Fitting a helical minibinder to an MbcA/ParS/Xre antitoxin

This site sets greasy and aromatic side chains right beside charged ones. A binder has to cover nonpolar surface while leaving the neighboring charges either a partner or access to water. The target is an MbcA/ParS/Xre antitoxin family protein from Rhodobacterales, possibly one domain of it, and the binder has 63 residues. All structures here are models, and computation rather than measurement decides whether a swap strengthens binding, weakens it or leaves it alone.

Target sequence: MPNTSDCDWAPLSRSAPNRTRLSAPALRAFQNIADHWGLDQKQRIAVLGSPARSTYHTWMRKARAEQAVTLSQDTLLRLSAVLGIYKNLSILFCDRAETLRWLNSAHCCTAFRGASPMYFITYGTQDGLMTVRRYLDGWRQGHVGQGVAEGSFIPVTEEDLVFVSKGETNPLSI

Starting binder: MSDKGYSLEEDIKELKSKAKVSLKELKKAHKRISKFLRENKASDEDLMEFNASYYLLLQKAKQ

The predicted pose of the binder on its target:
């Protein structure tokens, strides 16, 4: 049984009060990450699990207004994966241009099989998101290009969530 | 023979050495060597490995 840390979203996302606490900040962080990655609206909706467009706009409006929203566990786990990918990229690359080049380039390694990481991120499945997250977590743990087993991911902290939701700079630059 | 203008192993060794001196020296070495690696057209994989190593040292220094 994997040991969950204090900041692991998987156990937290099982309870509605925790989902309510995390949801609006996670959506604001997602808006900033999606802007940073240059995602269009169709891509953003796919990343979040293809909610109806009206639902998506309601979520974003409430999050920006700091109003309460409670996302499903699936949507929060998707957002956790996005934040984890963003955090890893901020550690592994020093600027946006390098990050975007890597995200949008085809990679022939086993994980991506000639597709780009962005293809997996925007495909619309949680498995696609986790493919990229596992790959990047491997690099941070010294498992050069191998990825990590599910359940051994480095958790995204609430501090990371606050930092990204405010649109602040890359942690490596601090 | 292939002649990279850099040695990733030696650059990571230098980061480890500077981490033993101070956080300030570690950050300074990271900035200098990062610029050097980019100027020498280091691959994405080499840059990722260098930055992953730096991050681990940075986290250890904060303990």
């Amino acid at each position: 049984m994997p040991n969950t840390s204090d900041c692991d979203w998987a156990p937290l996302s099982r309870s509605a009060p925790n989902r309510t606490r995390l949801s609006a900040p996670a959506l604001r962080a997602f808006q900033n990450i999606a802007d940073h990655w240059g995602l269009d609206q169709k891509q953003r909706i796919a990343v979040l699990g293809s909610p109806a467009r009206s639902t998506y706009h309601t979520w974003m409006r409430k999050a920006r207004a700091e109003q309460a929203v409670t996302l499903s566990q699936d949507t929060l786990l998707r957002l956790s994966a996005v934040l984890g990918i963003y955090k890893n990229l901020s550690i592994l690359f020093c600027d946006r241009a390098e990050t975007l080049r890597w995200l949008n380039s085809a990679h022939c390694c086993t994980a991506f099989r000639g597709a780009s990481p962005m293809y997996f991120i925007t495909y619309g499945t949680q498995d696609g998101l986790m493919t990229v997250r596992r790959y990047l977590d491997g690099w941070r743990q010294g498992h050069v290009g191998q990825g990590v087993a599910e359940g051994s991911f480095i958790p995204v902290t609430e501090e990371d969530l606050v930092f990204v939701s405010k649109g602040e700079t890359n942690p490596l630059s601090i | 023979m292939s002649d990279k203008g850099y040695s990733l192993e030696e650059d990571i060794k230098e980061l480890k050495s500077k981490a033993k001196v101070s956080l300030k020296e570690l950050k300074k070495a990271h900035k200098r060597i990062s610029k050097f690696l980019r100027e020498n057209k280091a691959s994405d994989e080499d840059l990722m490995e260098f930055n992953a190593s730096y991050y681990l040292l940075l986290q250890k220094a904060k303990q």

At the start, the binder's third helix makes most of the contacts, lying across the target's Ile91, Leu92, Phe93 and Trp139. Binder Arg38, on the second helix, and Asp44, on the third, form salt bridges with target Glu98 and Arg101, respectively.

The first variant is D44T+E49P, both on the third helix. Asp44 pairs with target Arg101, while Glu49 only grazes target Trp139 and Val144. Predicted affinity is far lower. The model cannot place the binder with confidence. Threonine gives up the charge pair, and proline lacks the backbone NH that a helix needs, so either could be responsible.

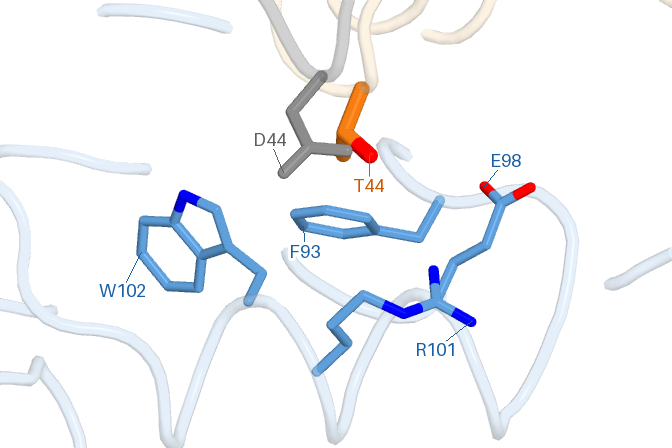
D44T beside target Phe93, Glu98, Arg101 and Trp102, with the old side chain gray, the new one orange and target residues blue. Throughout, dashed lines are the polar contacts of just the one model drawn; only those that persist from model to model count as bonds in the text.

Y54K+Y55H replaces adjacent tyrosines on the same helix. Both rest against target Leu172, and Tyr55 also meets Ile91. The pair is expected to hurt badly. No reliable binding mode emerges, plausibly because lysine and histidine are poorer partners for aliphatic side chains than the broad tyrosine rings.

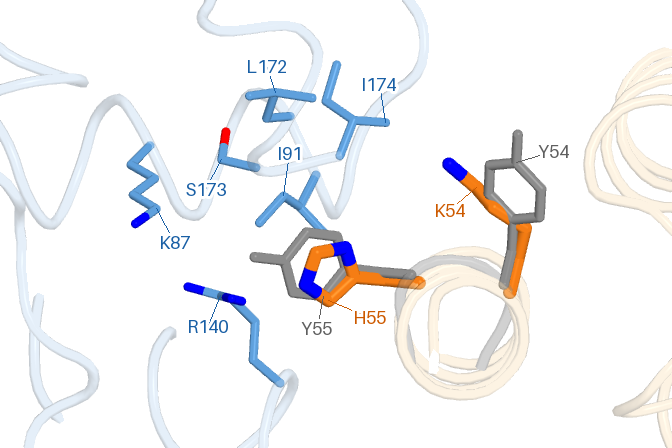
Y54K+Y55H with target residues including Ile91, Arg140 and Leu172.

K24P falls on the second helix, where Lys24 has no lasting contact with the target. Predicted binding is essentially unchanged. Pro24 makes no steady contact either, and the model apparently tolerates it this far from the interface. The starting sequence remains the best design so far.

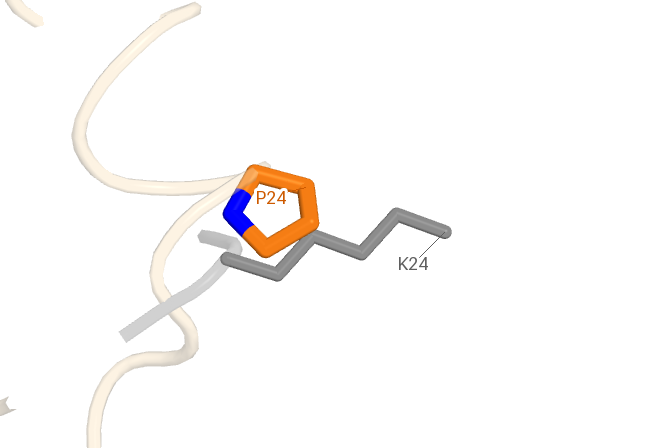
K24P, with no target residue near enough to draw.

In R38Y+M48F, the outgoing arginine bridges to target Glu98, and the methionine nestles against target Leu92, Phe93 and Trp139. This is computed to be strongly unfavorable, leaving the binder's placement uncertain. A rigid ring may not fit where flexible methionine does, although the simultaneous loss of the salt bridge prevents assigning blame.

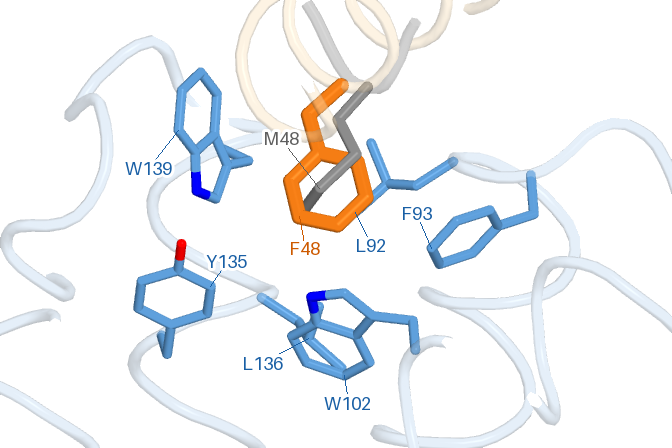
M48F among target residues including Leu92, Phe93 and Trp139.

E45W+M48N changes that same methionine along with Glu45, which leans on target Trp139. The swaps are predicted to impair binding severely. There is no trustworthy model of the complex. Asparagine would put a short polar amide in a greasy patch, and tryptophan might crowd Trp139.

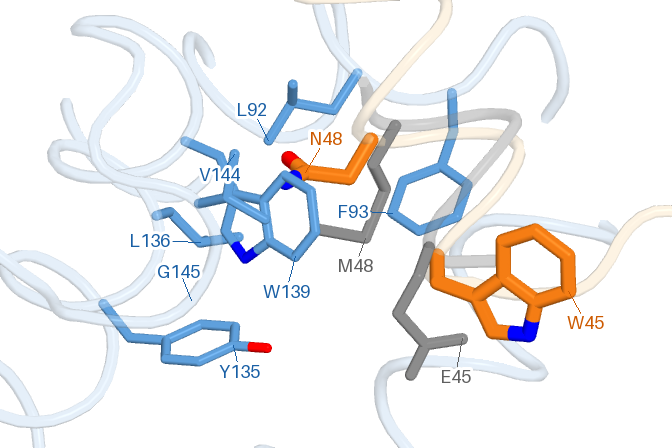
E45W+M48N laid onto the earlier design's pose, near target Leu92, Phe93 and Trp139.

R38Q+D44F removes both starting salt bridges, to target Glu98 and Arg101. Predicted affinity is higher, and this becomes the best design so far. Phe44 settles against target Phe93, Arg101, Trp102, Ser105 and His107. Gln38 finds no steady partner, and binder Lys27 loses its hydrogen bond to the backbone of target Ile174. The new ring probably pays for these losses by covering aromatic surface and the flank of Arg101, though neither swap is tested alone.

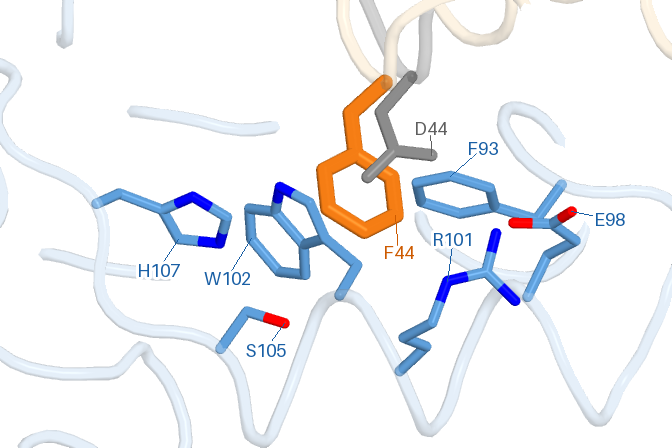
D44F with target Phe93, Glu98, Arg101, Trp102, Ser105 and His107.

On that background comes Q38K+K60E. Neither Gln38 nor Lys60, late in the third helix, holds on to the target. The combination is expected to help, and both swaps are carried forward. Lys38 forms a salt bridge with target Asp95, a different acid from the one Arg38 used. Glu60 makes no steady contact, so the bridge is the more evident explanation, but a contribution from the charge reversal cannot be excluded.

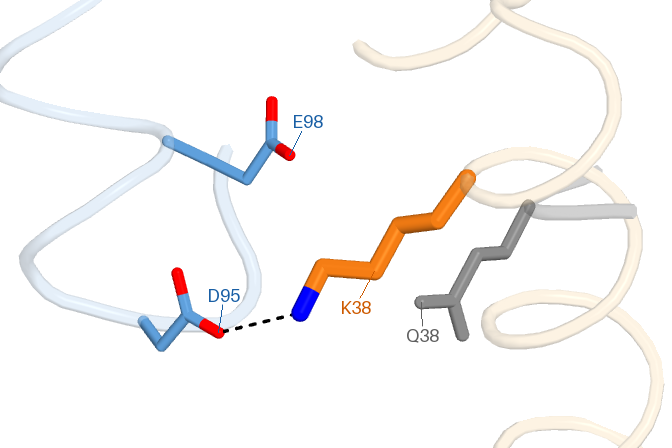
Q38K next to target Asp95 and Glu98.

A52M+K62Y enlarges two residues of the third helix. Ala52 just brushes target Leu92 and Trp139, and Lys62 has no regular partner. Predicted affinity drops sharply. Met52 now presses on target Leu92 and Arg140, Tyr62 reaches Leu172, and the binder shifts on the target. The added bulk may push the helix out of its seat, so new contacts need not mean a better fit.

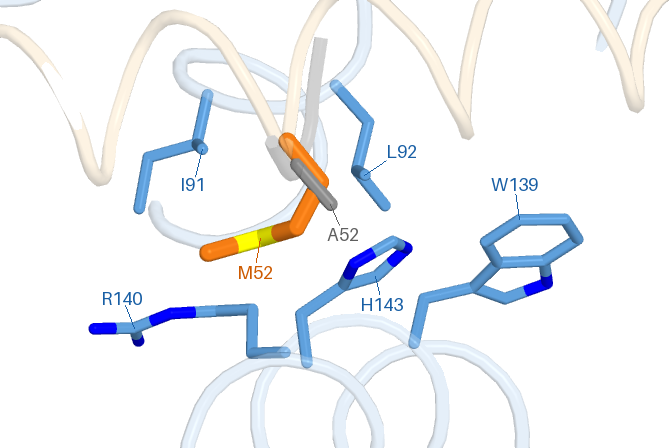
A52M near target Leu92, Trp139 and Arg140.

L47T is a single swap on the third helix, where Leu47 makes only glancing contact with target Leu92, Glu98 and Arg101. It is predicted to improve binding and joins the best design so far. Thr47 sits against target Phe93, and binder Ala52 gains contact with Arg140. The shorter side chain may let the helix settle closer, while its hydroxyl could suit the charged surroundings better than leucine does.

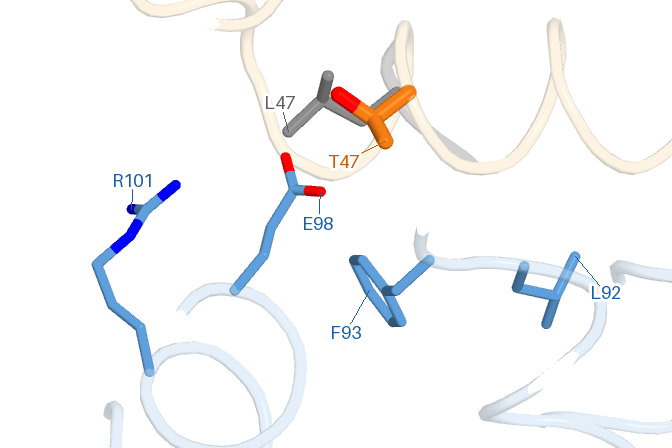
L47T with target Leu92, Phe93, Glu98 and Arg101.

E49Q+A52D moves a negative charge one turn along the helix. Glu49 skims target Trp139, and Ala52 now lies against Arg140. The result is computed to be highly unfavorable, with no dependable docking arrangement. Aspartate beside arginine might look attractive, but burying a carboxylate close to Leu92 and Trp139 could cost more than pairing returns. The role of Gln49 is unresolved.

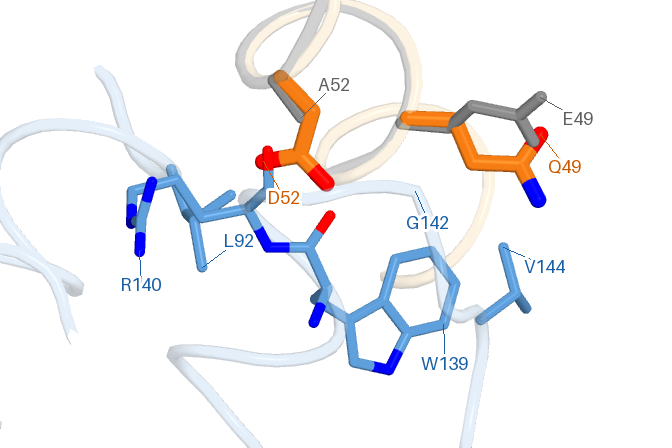
E49Q+A52D laid onto the earlier design's pose, near target Leu92, Trp139 and Arg140.

T47I+N51D alters two residues facing target Phe93 and Leu92. Thr47 touches the former, while Asn51 lies against the latter and hydrogen-bonds to its backbone. These swaps are expected to hurt considerably. The binder no longer takes up a well-defined position. If Asn51 donates to a backbone carbonyl, aspartate could not replace it, and isoleucine may also undo whatever threonine's size or polarity offers.

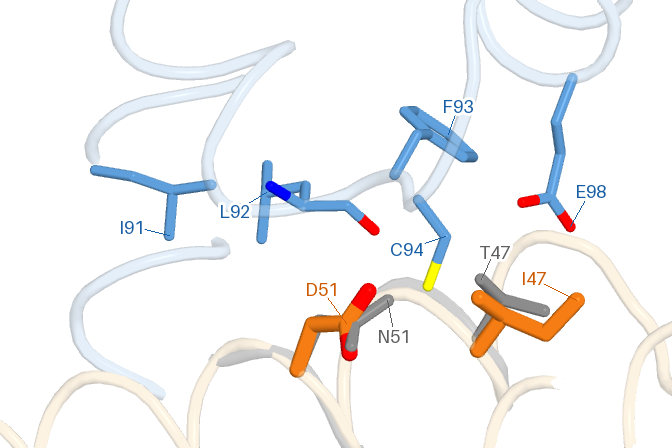
T47I+N51D laid onto the earlier design's pose, near target Leu92, Phe93 and Glu98.

S22G+Q59M involves a loop serine and a glutamine on the third helix, neither in steady touch with the target. Predicted affinity falls a long way, and the model loses confidence in the complex. The contacts do not explain this. An effect on the binder's own fold is possible.

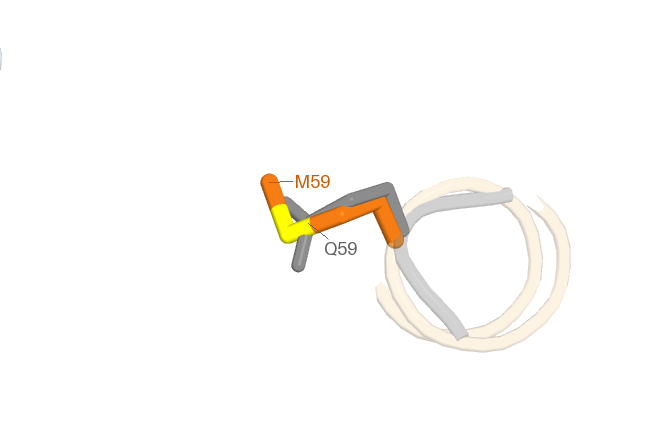
Q59M laid onto the earlier design's pose, with no target residue close enough to show.

A42F+L56A changes two fringe positions. Ala42, in the loop before the third helix, lightly touches target Arg101, and Leu56 does the same with Arg140. The pair is predicted to impair binding greatly. Neither new residue keeps a steady contact, the binder moves, and Ala52 comes away from Arg140. These peripheral residues may help position the helix, but their effects cannot be separated.

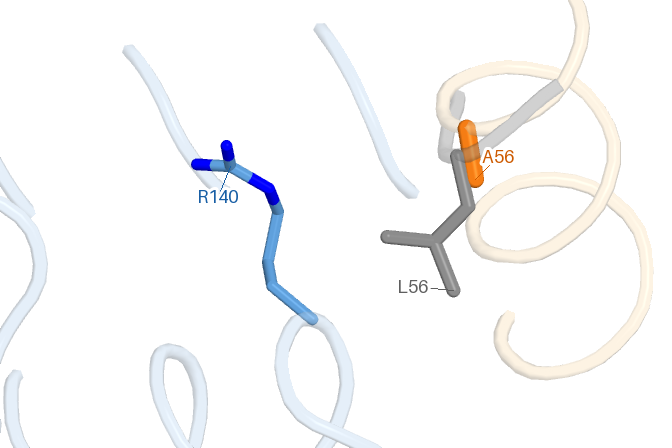
L56A beside target Arg140.

F44E+M48P takes away the ring that meets target Phe93, Arg101, Trp102, Ser105 and His107, plus the methionine on Leu92, Phe93 and Trp139. Predicted affinity is much lower. No convincing complex forms in the model. Glutamate could in principle pair with Arg101, but that is unlikely to offset so much lost packing and a proline in mid-helix.

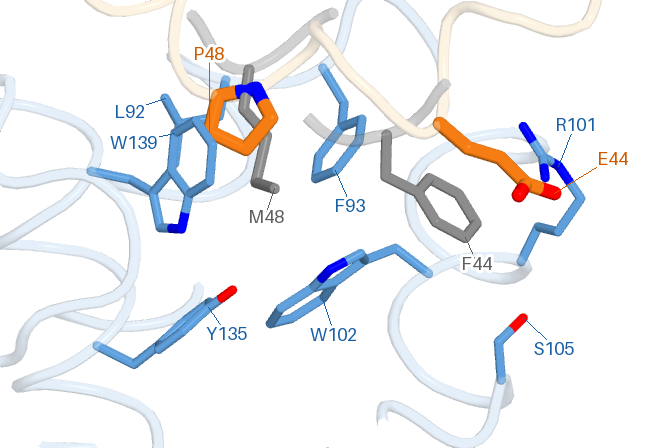
F44E+M48P laid onto the earlier design's pose, with target residues including Phe93, Arg101, Trp102 and Trp139.

K27L acts alone on the second helix, where Lys27 by now only brushes target Ile174. The swap is computed to be unfavorable. Leu27 has no steady target contact. So faint an interaction explains little, though lysine's reach or charge may be useful near the end of the target chain.

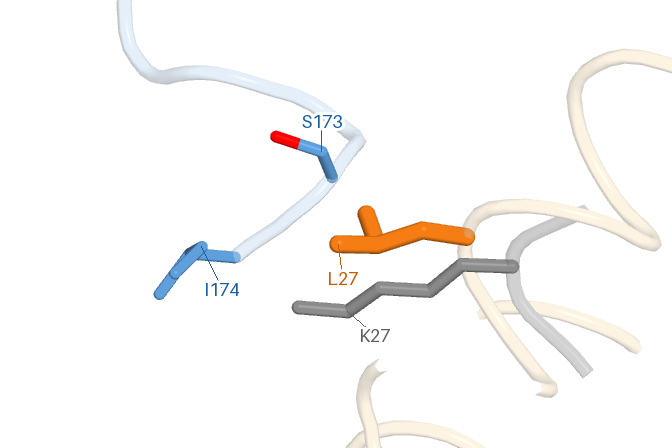
K27L near target Ser173 and Ile174.

F44W enlarges the ring that rests among target Phe93, Arg101, Trp102, Ser105 and His107. It is expected to hurt. Trp44 touches the very same residues, so the contacts alone give no reason. The bigger indole presumably fits the space less comfortably than a phenyl ring.

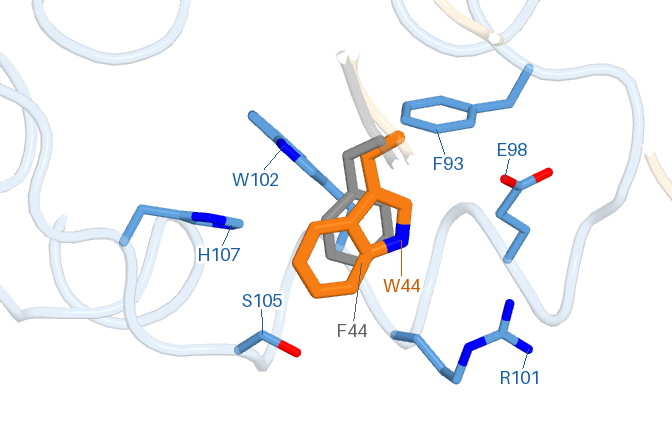
F44W with target Phe93, Arg101, Trp102, Ser105 and His107.

K38Q+F44M replaces both that phenylalanine and the lysine bridging to target Asp95. Predicted affinity declines steeply. Gln38 merely grazes target Asp95 and Glu98, and Met44 keeps Arg101 and Trp102 but misses Phe93, Ser105 and His107. Glutamine at 38 was part of an earlier gain alongside Phe44, which suggests that losing the ring matters, probably compounded by the broken bridge.

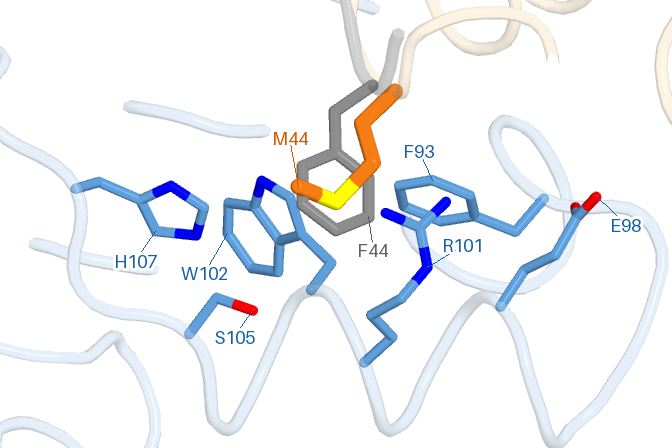
K38Q+F44M, showing Met44 with target residues including Phe93, Arg101 and Trp102.

The best design overall is the one reached with L47T. It differs from the start by R38K+D44F+L47T+K60E, has a confidently modelled interface, and is predicted to bind far better.

Final binder: MSDKGYSLEEDIKELKSKAKVSLKELKKAHKRISKFLKENKASFEDTMEFNASYYLLLQEAKQ

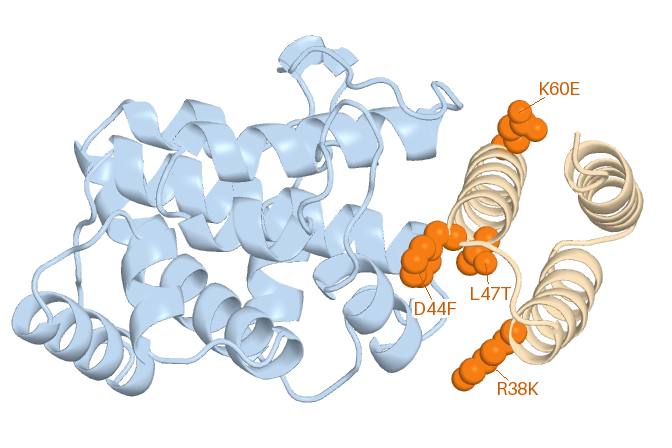
The whole final complex, with the target pale blue, the binder pale orange and side chains that differ from the start as orange spheres.

For this target, the predictions favor a helix laid across Leu92, Phe93 and Trp139, with an aromatic anchor at its start. Phenylalanine at binder position 44, against target Phe93, Arg101, Trp102, Ser105 and His107, does better than tryptophan and apparently better than methionine or a salt-bridging aspartate. Position 47 prefers small, polar threonine to leucine beside Phe93, and lysine at 38 supplies a positive charge for target Asp95.

The rest of the binder's face keeps Glu45 on target Trp139, flexible Met48 in the greasy patch, the Asn51 amide at the Leu92 backbone, small Ala52 against Arg140, and Tyr55 on Ile91, Arg140 and Ile154. These were only changed in paired swaps, so their individual needs are less certain. Lysine is also preferred to leucine at 27. The predictions argue against proline in the third helix, acids at 51 or 52, extra bulk at 48 or 52, and assuming that a residue is free to change just because it makes little contact.